Biochemist: The target is a glycosyl transferase family 28 C-terminal domain-containing protein from an unclassified Helicobacter.

Its sequence is: MKIKIFCEAGKSQGLGHLIRCYRLKKLLLEISPDVTLYQRGDEISPLADHHCEWLENNKLKSLLAQTDVVIIDSYQATKKTYQKTIKLTEKLIVLDDSAMMTYPKNTIVLNGALGAEKLYDTNENYLLGIEYAIIDKKFFSTKIPKKQITDLLLTLGGTDPLGMTKKILEIIKELPFNLHIISRINFKKHPFKNKIKFYNNISSSQMAVLMKKCDVAISAGGGTLNELAMSQVPTLIIPIATNQNFQAKQWEEKGAMRITDLESLYKDLETIKSLKIRQEMILKYSNIPFGKSLFKKLKTIIPKCECI

The starting minibinder is: DDDNEIIVDEDASHEERLEQLLRQFSEYIKKAVDEGDDDLVKFLIKILESKLKNILDDIEDSQ

How does it sit?

Structural biologist: All structures and binding outcomes here are computed, not measured. The binder's N-terminal loop pairs backbone to backbone with a target loop, N4 with target I144 and I6 with target T142. F25 and Y28, in binder helix 1, lean on that same loop. Binder helix 2 lays F43 and I47 against target I282 and L283, while its D57 and D58 form salt bridges with target K292. Every residue numbered above 63 is the target's.

Biochemist: What does D5E's reverse, E5D, do together with I47H?

Structural biologist: E5D+I47H is predicted to bind better and becomes the incumbent, the design that further mutations build on. H47 retains the isoleucine's contacts, reaches target T142, and hydrogen bonds to Q232, S286 and the K143 backbone. D5 only grazes the target. The K51 bond to T142 and the D57 salt bridge disappear. Histidine plausibly satisfies polar groups that isoleucine cannot, though neither mutation is tested alone.

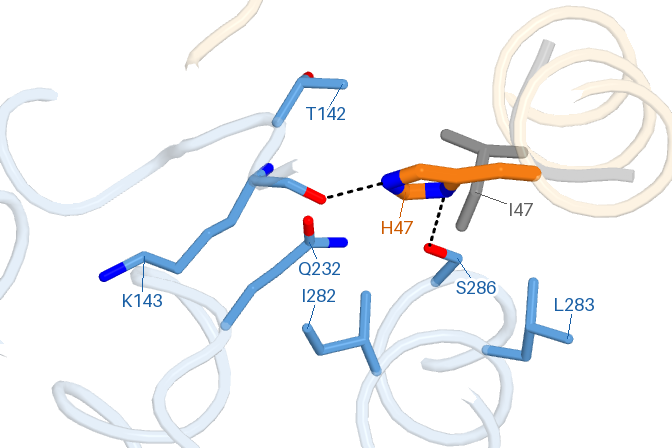
I47H near target T142, K143, Q232 and S286, with the old side chain gray, the new one orange and target residues blue. Only one of the repeated predictions is pictured each time, with dashes for its possible hydrogen bonds; only those that persist from model to model count as bonds in the text.

Biochemist: How about I6F+F43I+K46A?

Structural biologist: Predicted affinity decreases sharply, and the binder has no reliable placement. In the incumbent, I6 rests on target T142 and I144, F43 spans P145, Q279, I282 and L283, and K46 lies against L283. Shrinking both helix residues may uncover that largely hydrophobic patch.

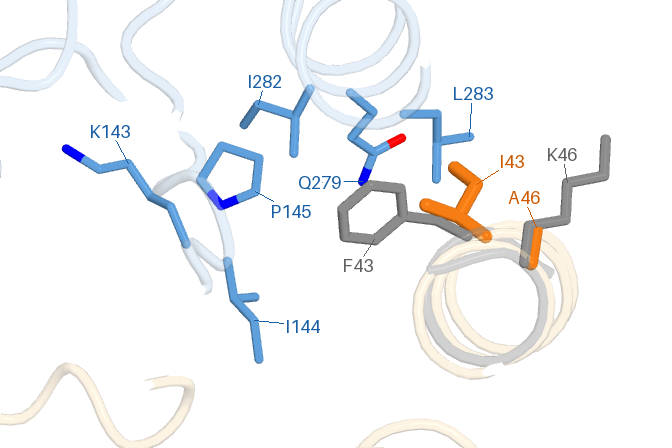
F43I+K46A laid onto the earlier pose, beside target P145, Q279, I282 and L283.

Biochemist: And D5S+Y28H+L44Y?

Structural biologist: The modelled interface deteriorates greatly. S5 bonds to the target K212 backbone, H28 and Y44 still meet I144, and a few contacts appear elsewhere. But binder F43 loses I282, and H47 loses its bonds to Q232 and S286, suggesting that the gains cannot offset a disturbed center.

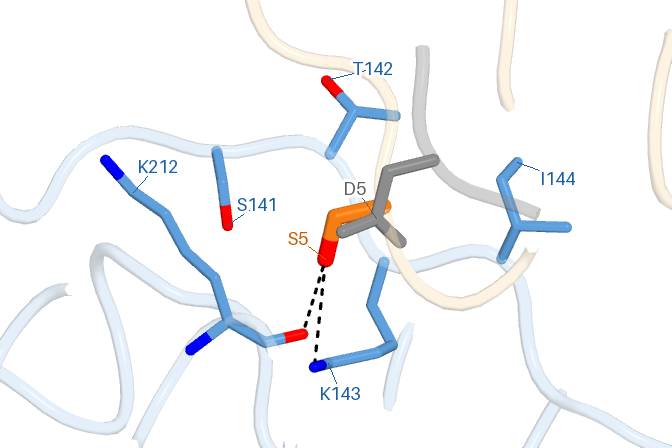
D5S with target S141 through I144 and K212.

Biochemist: What happens with I6S+F43V?

Structural biologist: It is predicted to be strongly deleterious, with no dependable binding mode. Serine could keep the backbone pairing with target T142, but offers little nonpolar surface to I144. Valine is probably too short to cover the phenylalanine's patch.

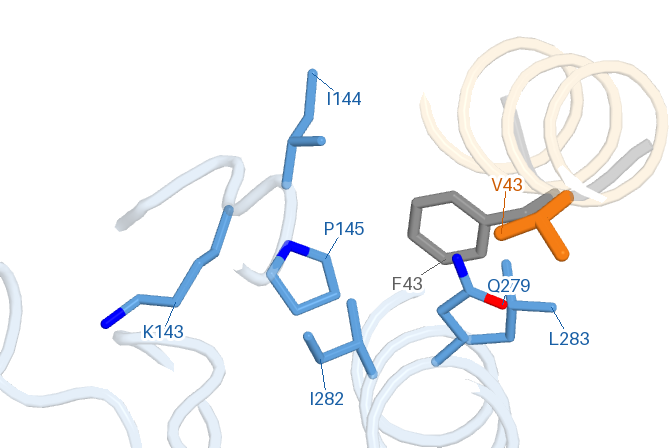
F43V overlaid on the earlier pose, near target P145, I282 and L283.

Biochemist: What about F25W+K46R+D58N?

Structural biologist: This mutant is predicted to bind far worse, and its position is uncertain. Tryptophan may crowd target T142 where F25 fits, arginine alters the side chain lying on L283, and neutral asparagine cannot keep the salt bridge to K292. Any of these could contribute.

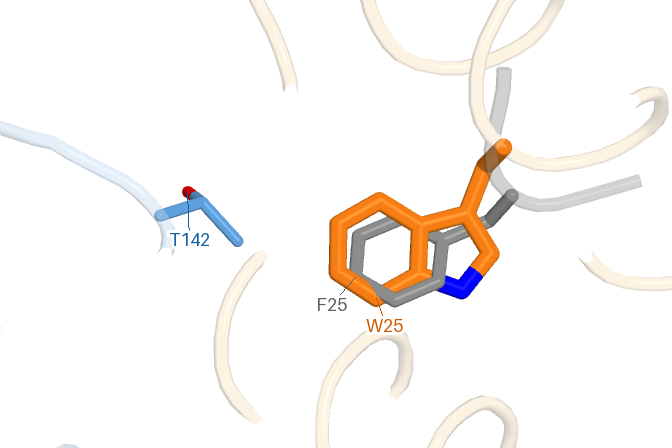
F25W beside target T142.

Biochemist: And F43H+K51T+D58W?

Structural biologist: Predicted affinity decreases steeply, leaving no trustworthy pose. Histidine keeps a ring at 43, but a smaller, more polar one. Threonine probably cannot reach the target S141 backbone, to which the incumbent's K51 bonds, and tryptophan removes the charge facing K292.

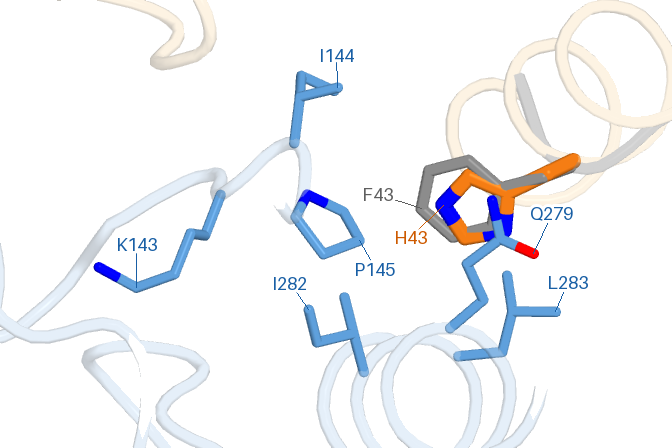
F43H among target P145, Q279, I282 and L283.

Biochemist: How does E10R+F43L fare?

Structural biologist: It is predicted to be highly deleterious, without a convincing complex. E10, in the binder loop, rests on target F140, and arginine there might be repelled by nearby K137. Leucine preserves hydrophobicity at 43 but lacks the broad aromatic face.

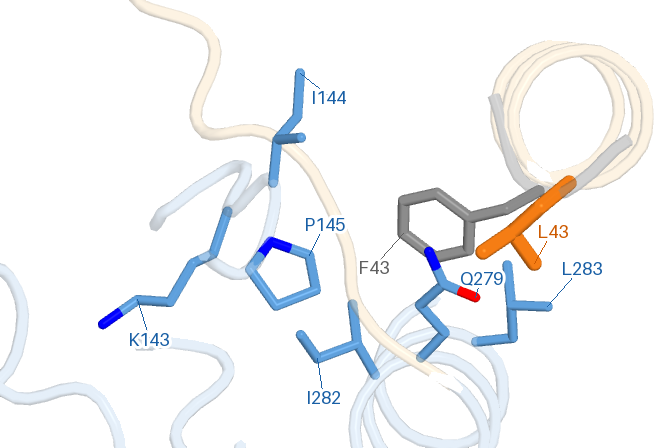
F43L placed on the earlier pose, with target P145, I282 and L283.

Biochemist: What of Y28F+L44P+K51Q?

Structural biologist: The mutant is predicted to bind much worse and cannot be placed with confidence. Y28 and L44 both contact target I144 in the incumbent. Proline probably disrupts helix 2, although losing the tyrosine hydroxyl or the lysine's bond to S141 may also matter.

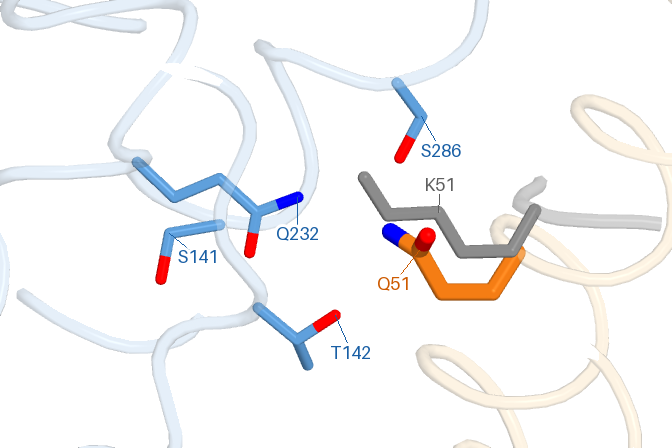
K51Q near target S141, T142, Q232 and S286.

Biochemist: And D5V+L21V+F43E?

Structural biologist: Predicted affinity decreases greatly, and no clear pose emerges. D5 and helix 1's L21 only brush the target, so suspicion falls on glutamate, which would bring a charge against target P145, I282 and L283.

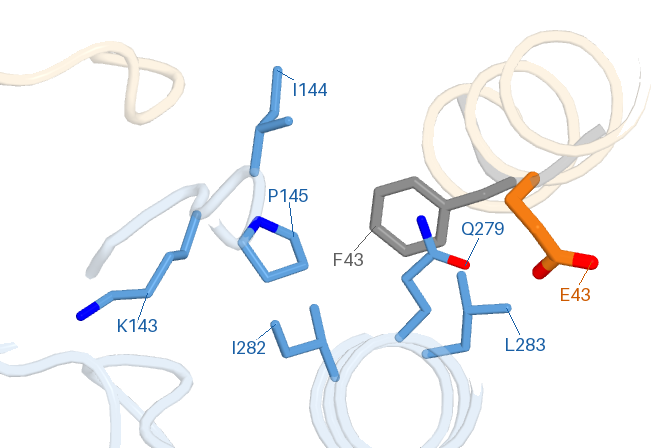
F43E superimposed on the earlier pose, facing target P145, I282 and L283.

Biochemist: What does D2S+S50R+K51I do?

Structural biologist: The modelled interface deteriorates. S2 gives up a faint contact with target K146. R50 touches more of the target helix, but trades the serine's hydrogen bond to N287 for one to the L283 backbone. I51 stays against T142 yet cannot bond to S141, a loss that may outweigh the added packing.

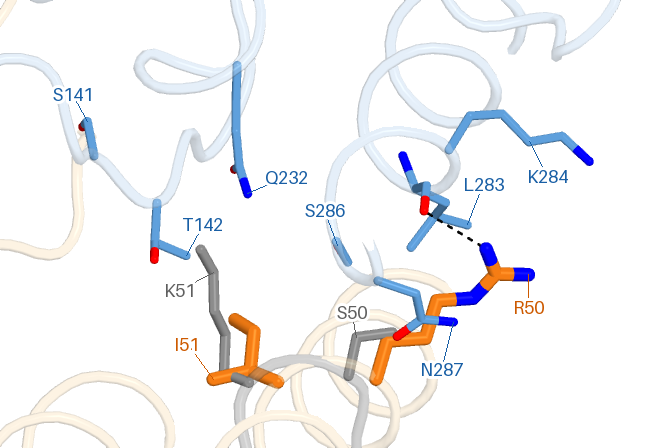
S50R+K51I with target S141, T142, L283, S286 and N287.

Biochemist: How about D3Y+E10Q+S50A?

Structural biologist: Predicted affinity increases, making this the incumbent. D3 has no lasting contact, whereas Y3 settles on target I144. Q10 keeps F140 and adds K137, and binder D5 gains a salt bridge to K143 and a bond to the I144 backbone. A50 forfeits the bond to N287, so the benefit probably comes from the better seated loop.

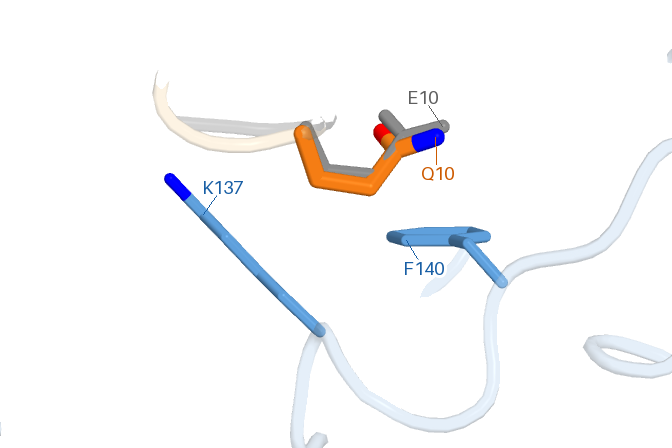
E10Q beside target K137 and F140.

Biochemist: And Y3V+Y28L+F43N?

Structural biologist: It is predicted to be severely deleterious, with no credible placement. The aromatic rings on target I144 give way to smaller side chains, and the ring on the L283 patch becomes a polar amide. Too much nonpolar packing is presumably lost.

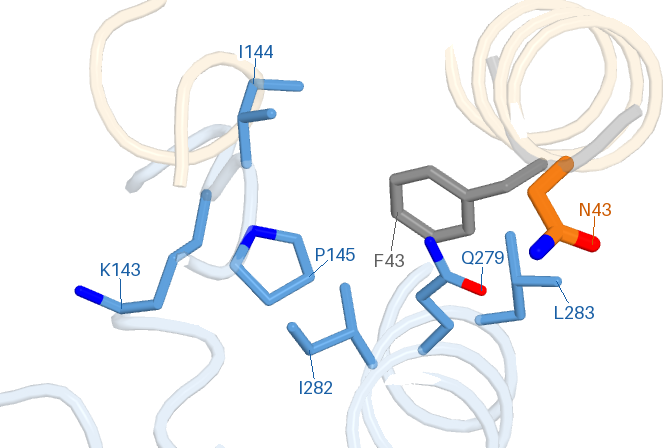
F43N laid onto the earlier pose, near target I144, P145, I282 and L283.

Biochemist: What happens with I6Y+D58M?

Structural biologist: It is predicted to bind far worse, and the pose is unresolved. Tyrosine may be too bulky where I6 pairs with target T142, while methionine cannot form the salt bridge with K292.

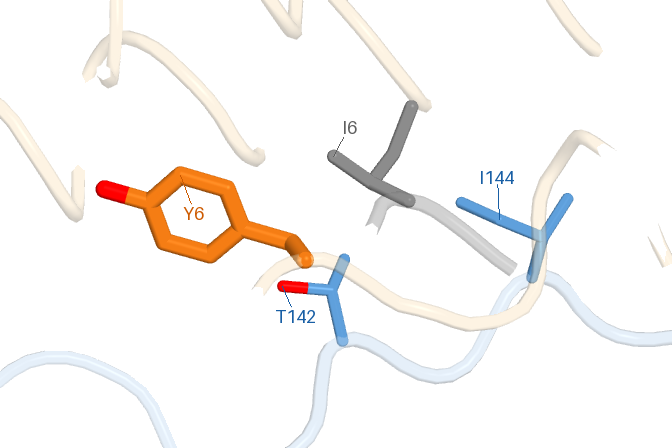
I6Y with target T142 and I144.

Biochemist: What about D11E+F25Y+K51Y?

Structural biologist: Predicted affinity decreases. E11 loses a marginal contact with target K137, and Y25 only skims T142. Y51 reaches F140 but gives up the S141 bond, and binder H47 loses its bond to K143. Those bonds to the target backbone seem worth more than the new aromatic contact.

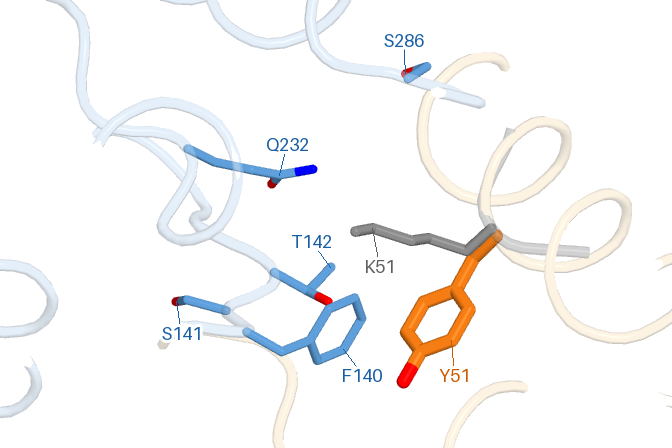
K51Y near target F140, S141 and T142.

Biochemist: And F43N+L44W+H47L?

Structural biologist: The mutant is predicted to be strongly deleterious, with no settled arrangement. Leucine cannot reproduce the H47 bond to target K143, asparagine removes the ring at 43, and tryptophan adds bulk where L44 scarcely reaches I144. Together they probably unseat helix 2.

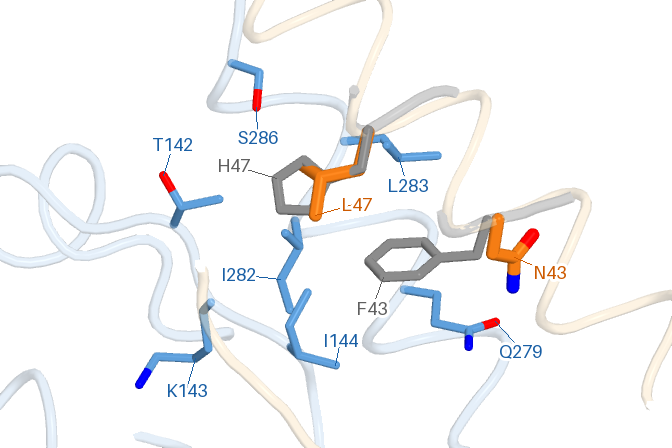
F43N+H47L overlaid on the earlier pose, with target T142, K143, I282 and L283.

Biochemist: How does D5E+D11L+F43I fare?

Structural biologist: Predicted affinity decreases sharply, and the binding mode is unclear. Glutamate keeps the charge of D5, but its length may spoil the fit to target K143 and I144. D11 hardly meets K137, while replacing F43 again threatens its broad contact.

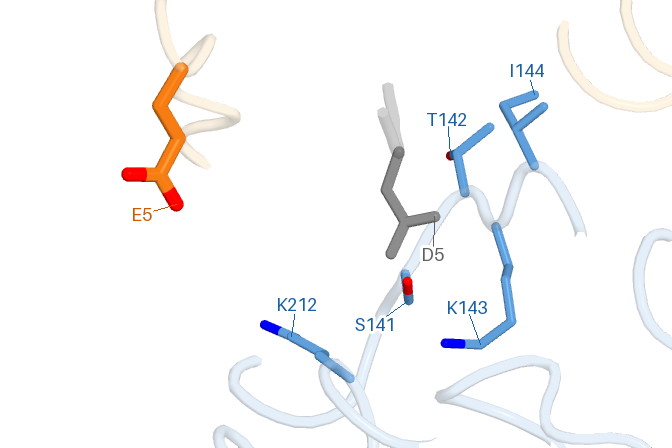
D5E placed on the earlier pose, beside target K143, I144 and K212.

Biochemist: What does N4P+E49R+N54H do?

Structural biologist: The modelled interface improves, and this becomes the incumbent. H54, in helix 2, keeps the asparagine's bond to the target S286 backbone, adds one to the I288 backbone, and lies against P289 and K292. Binder A50 now nestles against N287. P4 only grazes I144 and R49 has no stable target contact, like the residues they replace, so histidine is the likeliest contributor, though it is not isolated.

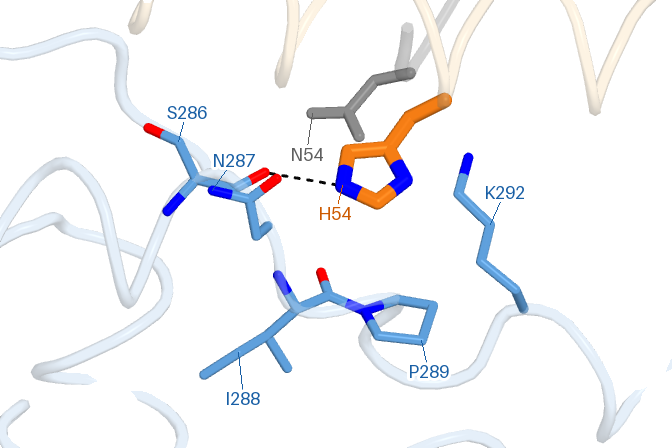
N54H with target S286, I288, P289 and K292.

Biochemist: Which design is best overall?

Structural biologist: That one, carrying D3Y+N4P+E5D+E10Q+I47H+E49R+S50A+N54H. It is predicted to bind far better than the start, with a confidently modelled interface.

Its sequence is: DDYPDIIVDQDASHEERLEQLLRQFSEYIKKAVDEGDDDLVKFLIKHLRAKLKHILDDIEDSQ

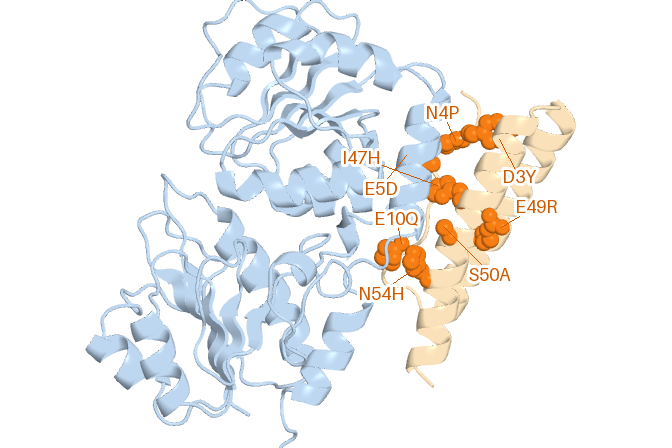
The whole final complex, with the target pale blue, the binder pale orange and side chains that differ from the start as orange spheres.

Biochemist: So what does this target want from a binder?

Structural biologist: The predictions favor a loop that follows target T142 to I144, with I6 pairing to the backbone, a short acid at 5 for K143, and aromatics at 3, 25 and 28 around it. Q10 extends the contact to K137 and F140.

On helix 2 they favor phenylalanine at 43 on the hydrophobic patch, with K46 alongside and a small residue at 50. H47, K51 and H54 each combine packing with hydrogen bonding to the target backbone, and an acid at 58 pairs with K292.

They argue against replacing F43, I6 or K51, removing the charge at 58, or putting proline or bulky aromatics at 44. Every mutant that does so is predicted to bind worse, but each carries other mutations too, so these preferences remain inferences.